SKP1-like protein 16 minibinder: what each mutation did

Target, SKP1-like protein 16 from Camelineae (the sequence may be one domain of it): MSSNKIVLTSSDDESFEVEEAVARKLKVIAHMIDDDCADKAIPLENVTGNILALVIEYCKKHVLDDVDDSDDSTEATSENVNEEAKNELRTWDAEFMKEFDMETVMKLILAVNYLNVQDLLGLTCQTVADHMKDMSPEEVRELFNIENDYTPEEEDAIRKENAWAFEDLK
Starting binder, a 67-residue minibinder: SPENAAEFLRTLFRAFGVDDPDELLRVLQIYFGFSEEQFFRAVSDLFGVPVDEIRRVFEEELRRFRQ

Computed backbone of the complex, before any changes:
Amino acid sequence: MSSNKIVLTSSDDESFEVEEAVARKLKVIAHMIDDDCADKAIPLENVTGNILALVIEYCKKHVLDDVDDSDDSTEATSENVNEEAKNELRTWDAEFMKEFDMETVMKLILAVNYLNVQDLLGLTCQTVADHMKDMSPEEVRELFNIENDYTPEEEDAIRKENAWAFEDLK
Amino acid sequence: SPENAAEFLRTLFRAFGVDDPDELLRVLQIYFGFSEEQFFRAVSDLFGVPVDEIRRVFEEELRRFRQ
Repeated sequence: MSSNKIVLTSSDDESFEVEEAVARKLKVIAHMIDDDCADKAIPLENVTGNILALVIEYCKKHVLDDVDDSDDSTEATSENVNEEAKNELRTWDAEFMKEFDMETVMKLILAVNYLNVQDLLGLTCQTVADHMKDMSPEEVRELFNIENDYTPEEEDAIRKENAWAFEDLK
Repeated sequence: SPENAAEFLRTLFRAFGVDDPDELLRVLQIYFGFSEEQFFRAVSDLFGVPVDEIRRVFEEELRRFRQ
């Protein structure tokens, strides 16, 4: 069967031609395909091309994961093959996220929230949570665009009073 | 979407306050200097969900934990 191609256009006018199965990982796009609204290029006004490329790269790597969950094909040693494939995907996911700065990770969250890419949302959210444990308070406030309401004296007093709580954080 | 915000909050609960969601807010306030309102506003901005809905989602997650 020949594959259908879906064309996505970023906010800065980069075009991406993707297989229908890959495009369906973006649930907003899947709905448009189901409604017969995807026969022309789909403009994505809130996602830049460099971020969209990353979302598409993730979806391409993960398209078979969805199919395997619903696949009725019979495989002789499928348990061993599936376990190795899952380990490869986990390794790939870790390496995929490892090189992004947190600004890029936040932009990915915005994009996958807009496009409704559940698997990547989970991955990006986990990345933020893990990195917050290792970031300074100033870095975390910058990430979330939050002003510090405490004076330096208040900060110092709070930290001294609660040092035991921060010793237990991993 | 509210569902996406809930996923983010659950992820933070697991990372920081696995045993008690109330500890998440305490950790954020004490360690990072966030007020509760500032945190809910930040999540609201990230997921495009009104602050009141974020507060409701957080309270629902807290209620589920107390089960």

SKP1-like proteins are best known as adaptor subunits of SCF ubiquitin ligases. The site used here lies in the second half of the target chain. Much of it is greasy: Met106, Ile109 and Leu110 at one end, Leu121, Cys125, Val128, Ala129 and Met132 along the middle, and Pro137, Val140, Phe144, Ile146, Ile158 and Phe166 further round. Polar groups sit among them, notably Asn113, Gln118, Arg141, Glu147 and Asn162.

In the starting model, binder helix 1 ran along the middle stretch, helix 2 covered Met132, Pro137 and the Ile158 to Phe166 region, the loop after it reached Ile146, and helix 3 covered the Met106 end. Nothing was measured in a laboratory: the structures were computed, and each effect was called from a structure prediction model's own rating of the interface. Every trial was built on the incumbent, and only a trial predicted to be better replaced it.

Trial 1 combined S1N and F34Y. In summary, a neutral change was predicted, and the incumbent stayed. Binder Ser1, at the start of the chain, had a backbone hydrogen bond to target Asn113; Asn1 made only slight contact there. In the loop after helix 2, Phe34 had packed against Val140, Arg141 and Ile146, and Tyr34 kept the last two. The similar size and shared aromatic ring of Phe and Tyr may explain why so little changed.

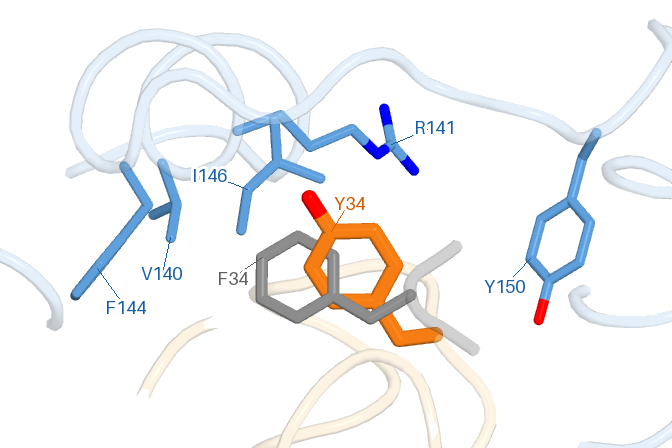
Close-up of F34Y, with the old side chain gray, the new one orange, and target residues including Arg141 and Ile146 blue. Throughout, dashed lines are the polar contacts of just the one model drawn; the discussion ignores those that don't recur across predictions.

Trial 2 combined Y31L and L46K. Against the incumbent, the pair was predicted to underperform by a wide margin. Tyr31, on helix 2, had packed on target Phe166, and Leu46, on helix 3, had sat against Met106, Ile109 and Leu110. Neither new side chain was placed with confidence, so the contacts explain little. A charged lysine facing three greasy residues is a likely problem, though the trial did not separate the two mutations.

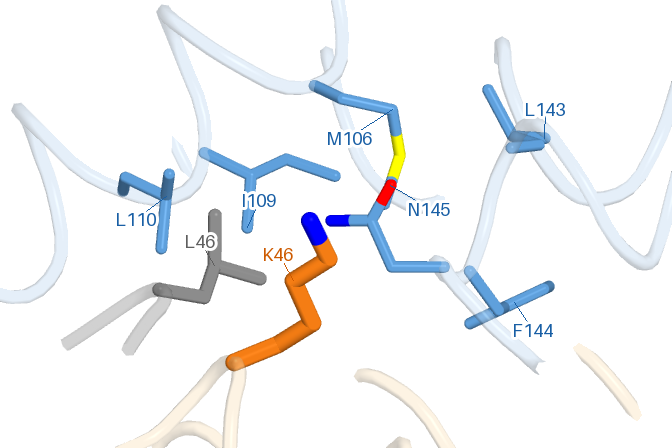
Close-up of L46K near target Met106, Ile109 and Leu110.

Trial 3 combined T11R and Y31L. Scoring placed it level with the incumbent, as a prediction. On helix 1, Thr11 had packed on Cys125 and Gln126; Arg11 kept both and added side-chain hydrogen bonds to Gln126 and to the backbone of Gly122. Leu31 lost Phe166 and only grazed Pro137. The gains at 11 may have offset the loss at 31. Since Y31L was tolerated here, L46K becomes the stronger suspect in trial 2.

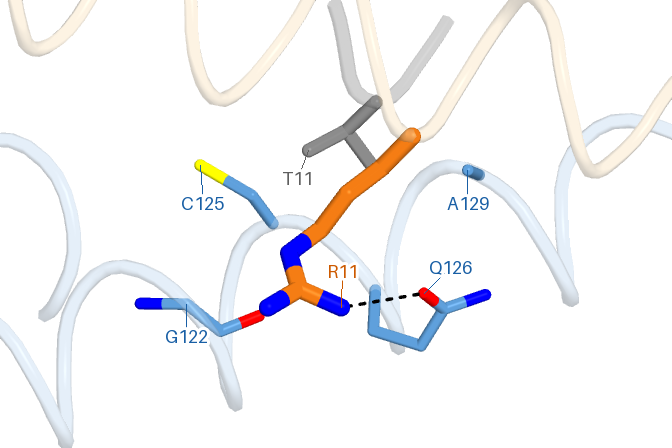
Close-up of T11R near target Gly122, Cys125 and Gln126.

Trial 4 combined E7F and D22L. The calculations indicated that the pair favored complex formation, a plain predicted gain, and it became the incumbent. Glu7, on helix 1, had touched Leu121; Phe7 packed on Leu121, Gly122 and Cys125. Swapping a charged side chain for a large greasy one probably suited this patch better. Residue 22, on helix 2, had no steady target contact before or after, so any share it had in the result is unexplained.

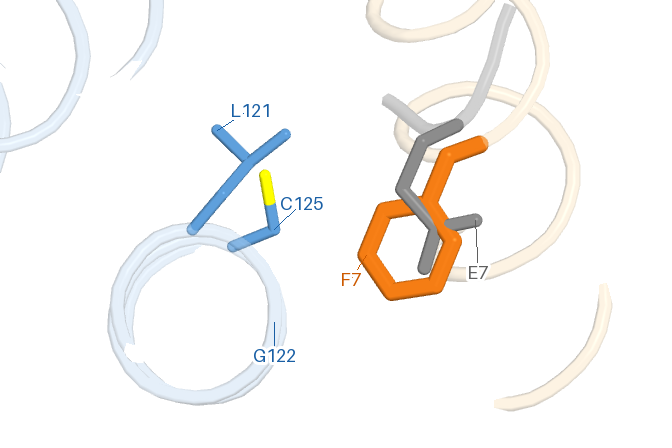
Close-up of E7F near target Leu121, Gly122 and Cys125.

Trial 5 combined F32Y and F34M. In summary, an improvement was predicted, and the design became the incumbent. At the end of helix 2, Phe32 had packed on Met132, Pro137 and Val140. Tyr32 kept the last two, and its side chain gained a hydrogen bond to the backbone of Met132; the residue's own backbone bond to Arg141 remained. Met34 packed only on Ile146, where Phe34 had also met Val140, Arg141 and Phe144. The new polar link may have helped, but the mutations were not tested apart.

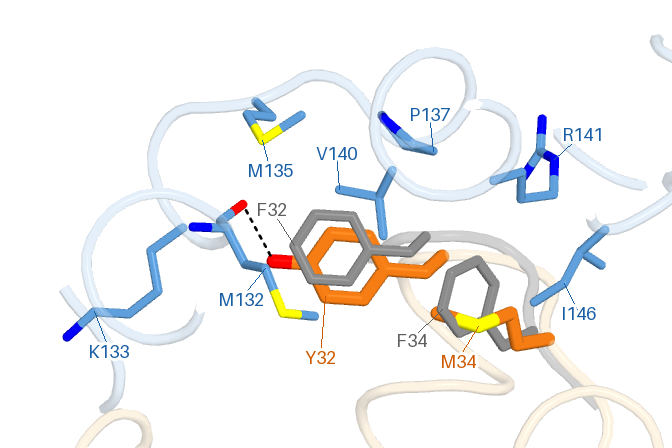
Close-up of F32Y and F34M near target Met132, Pro137, Val140 and Ile146.

Trial 6 combined F7L and L12F, both on helix 1. The pair was predicted to underperform the incumbent. Phe7 had packed on Gly122 and Cys125, while Leu7 met only Leu121. Phe12 reached Val128 and Met132 as well as the Ala129 that Leu12 had touched. Neighbors shifted too: Phe8 lost Val128 and Phe16 lost Lys133. The larger ring at 12 may have crowded them.

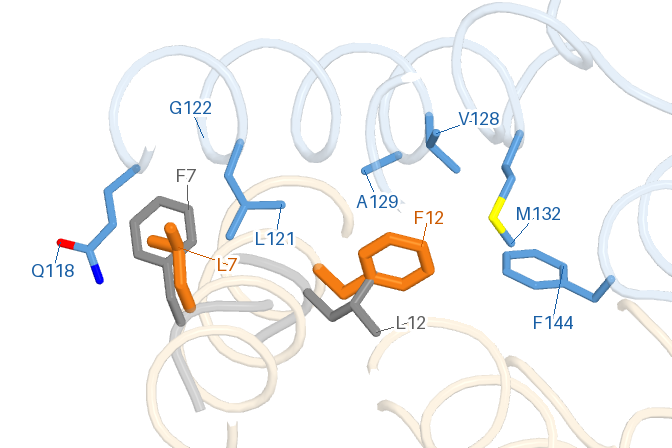
Close-up of F7L and L12F near target Leu121, Gly122, Val128, Ala129 and Met132.

Trial 7 combined L28H and I30Y on helix 2. Scoring placed it far below the incumbent, as a prediction. Leu28 had only brushed Met132, and His28 packed on it. Ile30 had packed on Asn162 and Phe166, and Tyr30 kept only Asn162. Losing the greasy contact with Phe166 may have contributed, although the histidine's part is unknown.

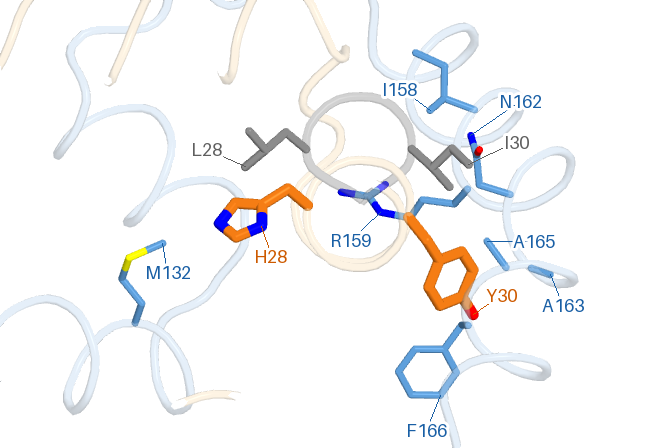
Close-up of L28H and I30Y near target Met132, Asn162 and Phe166.

Trial 8 combined S1M and Q38Y. The calculations indicated that it was neutral toward complex formation, so the incumbent stayed. Met1 packed on Asn116 in place of Ser1's backbone hydrogen bond to Asn113. On helix 3, Gln38 had packed on Ile146 and bonded through its side chain to the backbone of Glu147; Tyr38 kept only the packing. Asn4 also lost its bond to Gln118. The contacts alone would suggest a loss, and they do not explain the level result.

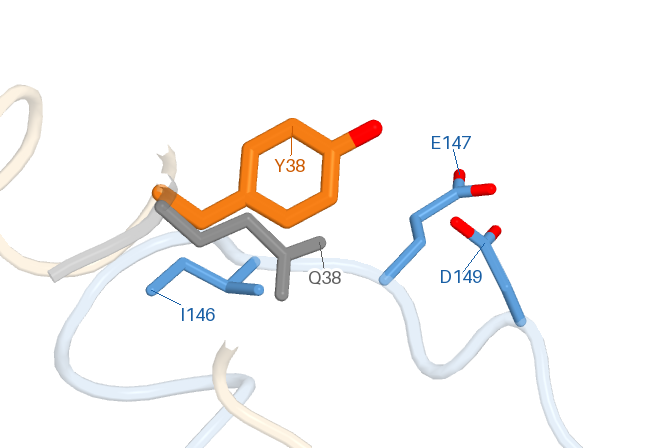
Close-up of Q38Y near target Ile146, Glu147 and Asp149.

Trial 9 combined G33F and Q38F. In summary, a setback was predicted. Gly33, in the loop after helix 2, had made slight contact with Arg141 and Tyr150. Phe33 packed on Pro137, Tyr150, Ile158, Arg159 and Phe166. Phe38 held Ile146 but lost the bond to Glu147. More contact did not bring a better prediction; a bulky ring in place of glycine may have strained the loop.

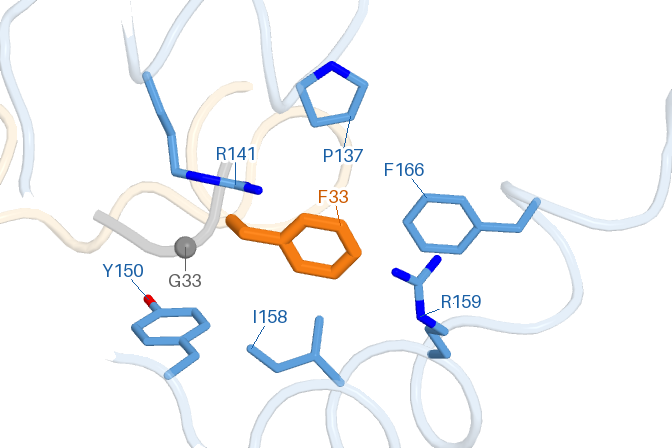
Close-up of G33F near target Pro137, Tyr150, Ile158, Arg159 and Phe166.

Trial 10 combined Q29E and Y32F. It was predicted to match the incumbent. Gln29, on helix 2, had a hydrogen bond to Tyr150, and Glu29 had no steady contact. Phe32 lost the bond to the backbone of Met132 and the packing on Pro137, but kept Val140 and the backbone bond to Arg141. Ile30's backbone gained a bond to Asn162, which may have made up some of the loss. The tyrosine hydroxyl at 32 therefore looks useful at most, not essential.

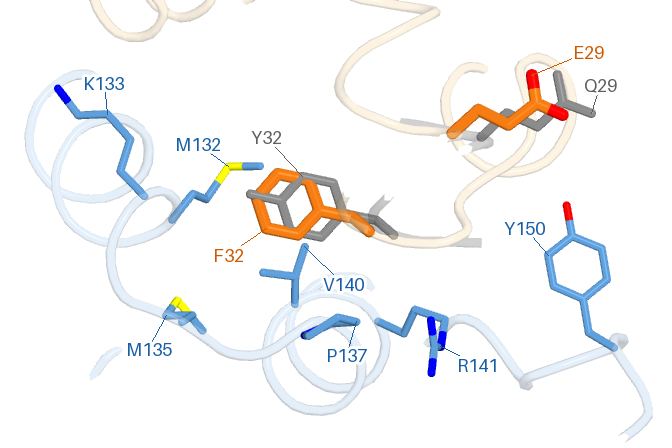
Close-up of Q29E and Y32F near target Met132, Pro137, Val140, Arg141 and Tyr150.

Trial 11 combined Y31A and A42T. Scoring placed it far below the incumbent, as a prediction. Tyr31 had packed on Pro137 and Phe166, while Ala31 only skimmed Pro137. On helix 3, residue 42 packed on Phe144 before and after. The loss of a large aromatic side chain at 31 is the likelier cause, though A42T was not ruled out.

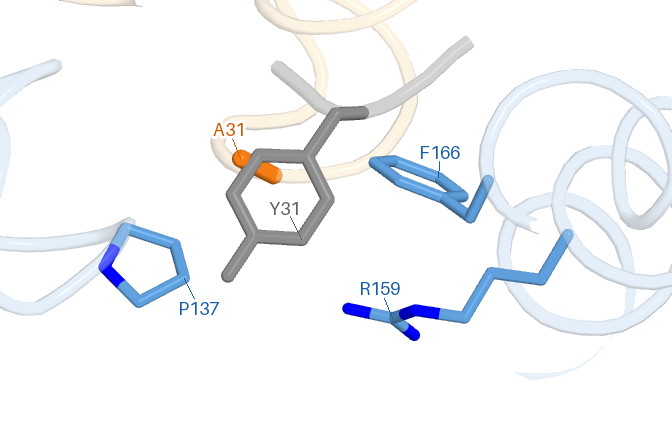
Close-up of Y31A near target Pro137, Arg159 and Phe166.

Trial 12 combined L28D and Q38M. The calculations indicated that the pair strongly disfavored complex formation. Asp28 lost even the light touch on Met132. Met38 made only slight contact with Ile146 and Glu147, where Gln38 had packed and hydrogen-bonded. Placing a negative charge near greasy Met132 may have hurt, but the two effects cannot be separated.

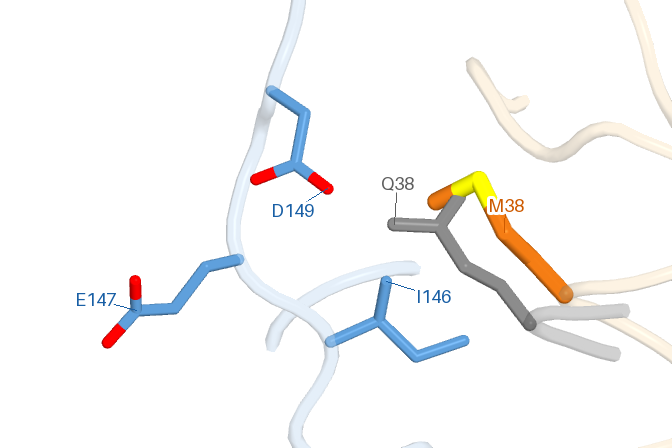
Close-up of Q38M near target Ile146, Glu147 and Asp149.

Trial 13 combined Y31M and L46F. In summary, a large setback was predicted. Met31 made only light contact with Pro137, Arg159 and Phe166. Phe46 kept Met106 and met Phe144, but lost Ile109 and Leu110. The bulkier ring may have fitted the space filled by leucine poorly, with the weaker contact at 31 a second possible cause.

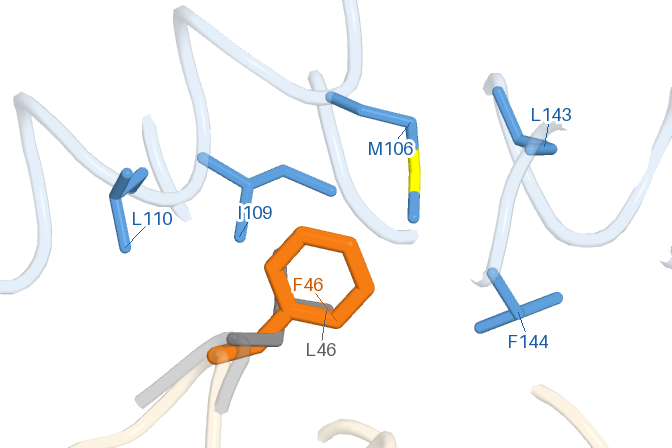
Close-up of L46F near target Met106, Ile109, Leu110 and Phe144.

Trial 14 combined L12F and G33I. It was predicted to underperform the incumbent. As in trial 6, Phe12 added Val128 and Met132 while Phe8 lost Val128; Phe7 also lost Cys125. Ile33 packed on Tyr150, Ile158 and Arg159. Both mutations added contact, yet bulk at these two positions may have disturbed the residues around them.

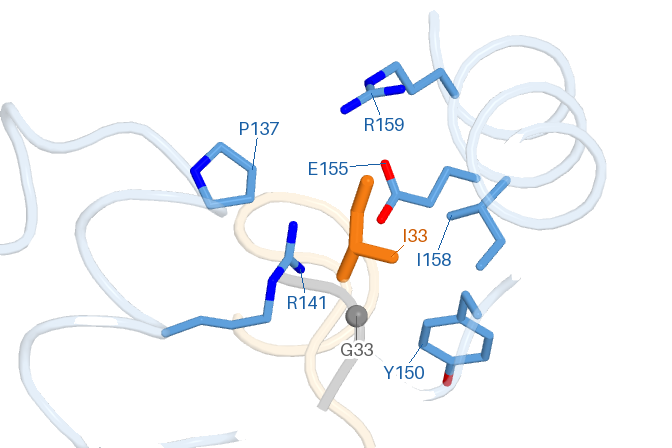
Close-up of G33I near target Tyr150, Ile158 and Arg159.

Trial 15 combined N4Q and Q38K. Scoring placed it far below the incumbent, as a prediction. Asn4, on helix 1, had hydrogen bonds to Asn113 and Gln118 and packed on Leu121. Gln4 packed on Asn113 and Leu121 but made neither bond. Lys38 kept Ile146 and lost the bond to Glu147. The lost polar links are a plausible reason, shared between two positions.

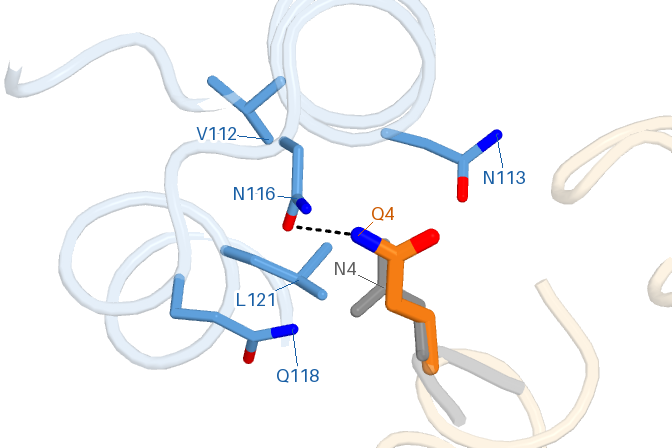
Close-up of N4Q near target Asn113, Gln118 and Leu121.

Trial 16 combined L12V and V27S. The calculations indicated that it strongly disfavored complex formation. Val12 only grazed Ala129, where Leu12 had packed. On helix 2, Val27 had packed on Leu169, and Ser27 had no steady contact. Both changes removed greasy surface, which probably weakened the predicted interface.

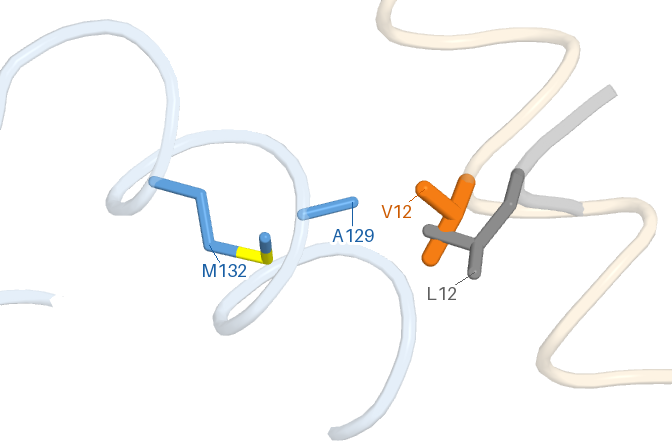
Close-up of L12V near target Ala129 and Met132.

Trial 17 combined M34I and E36P. In summary, an improvement was predicted, and the design became the incumbent. Ile34 packed on Arg141 as well as the Ile146 that Met34 had held. Residue 36, at the start of helix 3, had no steady target contact either way. The added packing may have helped, but a contribution from proline within the binder remains possible.

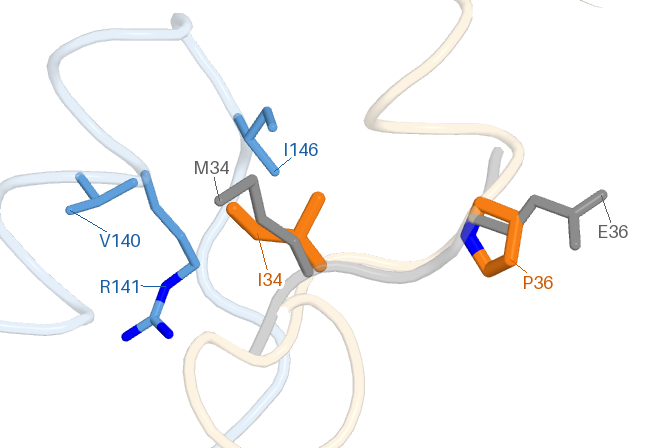
Close-up of M34I and E36P near target Val140, Arg141 and Ile146.

Trial 18 combined Q29L and L62I. It was predicted to match the incumbent, which stayed. Gln29 had no steady contact by this point, while Leu29 packed on Arg159 and Phe166, and Arg26 also gained Phe166. Residue 62, on helix 4, touched nothing on the target. The contacts do not explain why this extra packing brought no predicted gain.

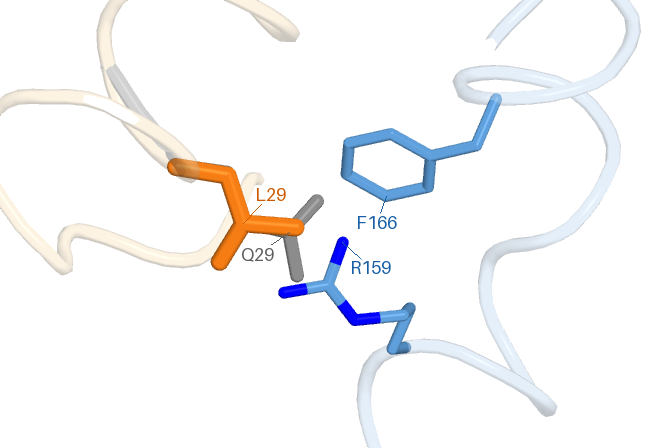
Close-up of Q29L near target Arg159 and Phe166, with the old binder laid onto the new pose.

The best design overall was therefore the one from trial 17, predicted to be far better than the start. It carried E7F, D22L, F32Y, F34I and E36P.

Final binder: SPENAAFFLRTLFRAFGVDDPLELLRVLQIYYGISPEQFFRAVSDLFGVPVDEIRRVFEEELRRFRQ

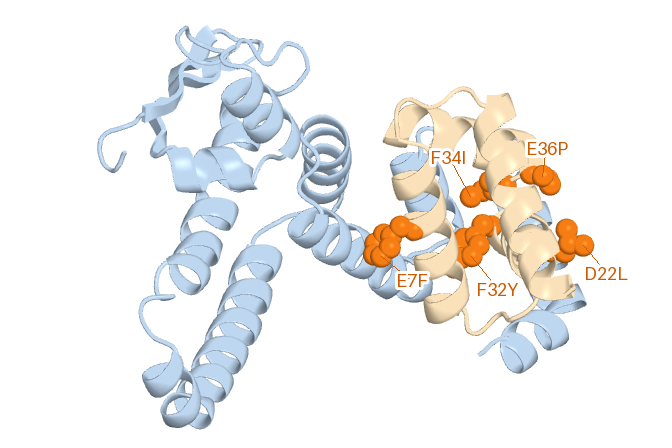
The whole final complex, with the target pale blue, the binder pale orange, and the side chains that differ from the start shown as orange spheres.

What the predictions favored was a binder with well-sized greasy side chains along helix 1. Phe7 suited the Leu121 to Cys125 patch, and leucine suited position 12, where phenylalanine and valine both appeared only in losing pairs. Leu46 was best left to cover Met106, Ile109 and Leu110, since lysine and phenylalanine there each came with a large predicted loss, both times alongside a change at 31. An aromatic residue at 31 looked the safer choice, although leucine was tolerated once. Ile30 and Val27 also seemed worth keeping, on the evidence of one paired trial each.

Polar groups mattered at fewer places. Asn4 looked worth keeping for its bonds to Asn113 and Gln118. At 32, tyrosine or phenylalanine was acceptable. At 38, glutamine was never beaten, and tyrosine did as well. Position 34 accepted several greasy side chains, with isoleucine in the best design, while positions 1 and 29 tolerated change. The predictions advised against bulk at Gly33, and against charge facing the greasy patches. They also showed that added contact alone was a poor guide. Because the mutations came in pairs, most of these lessons remain provisional.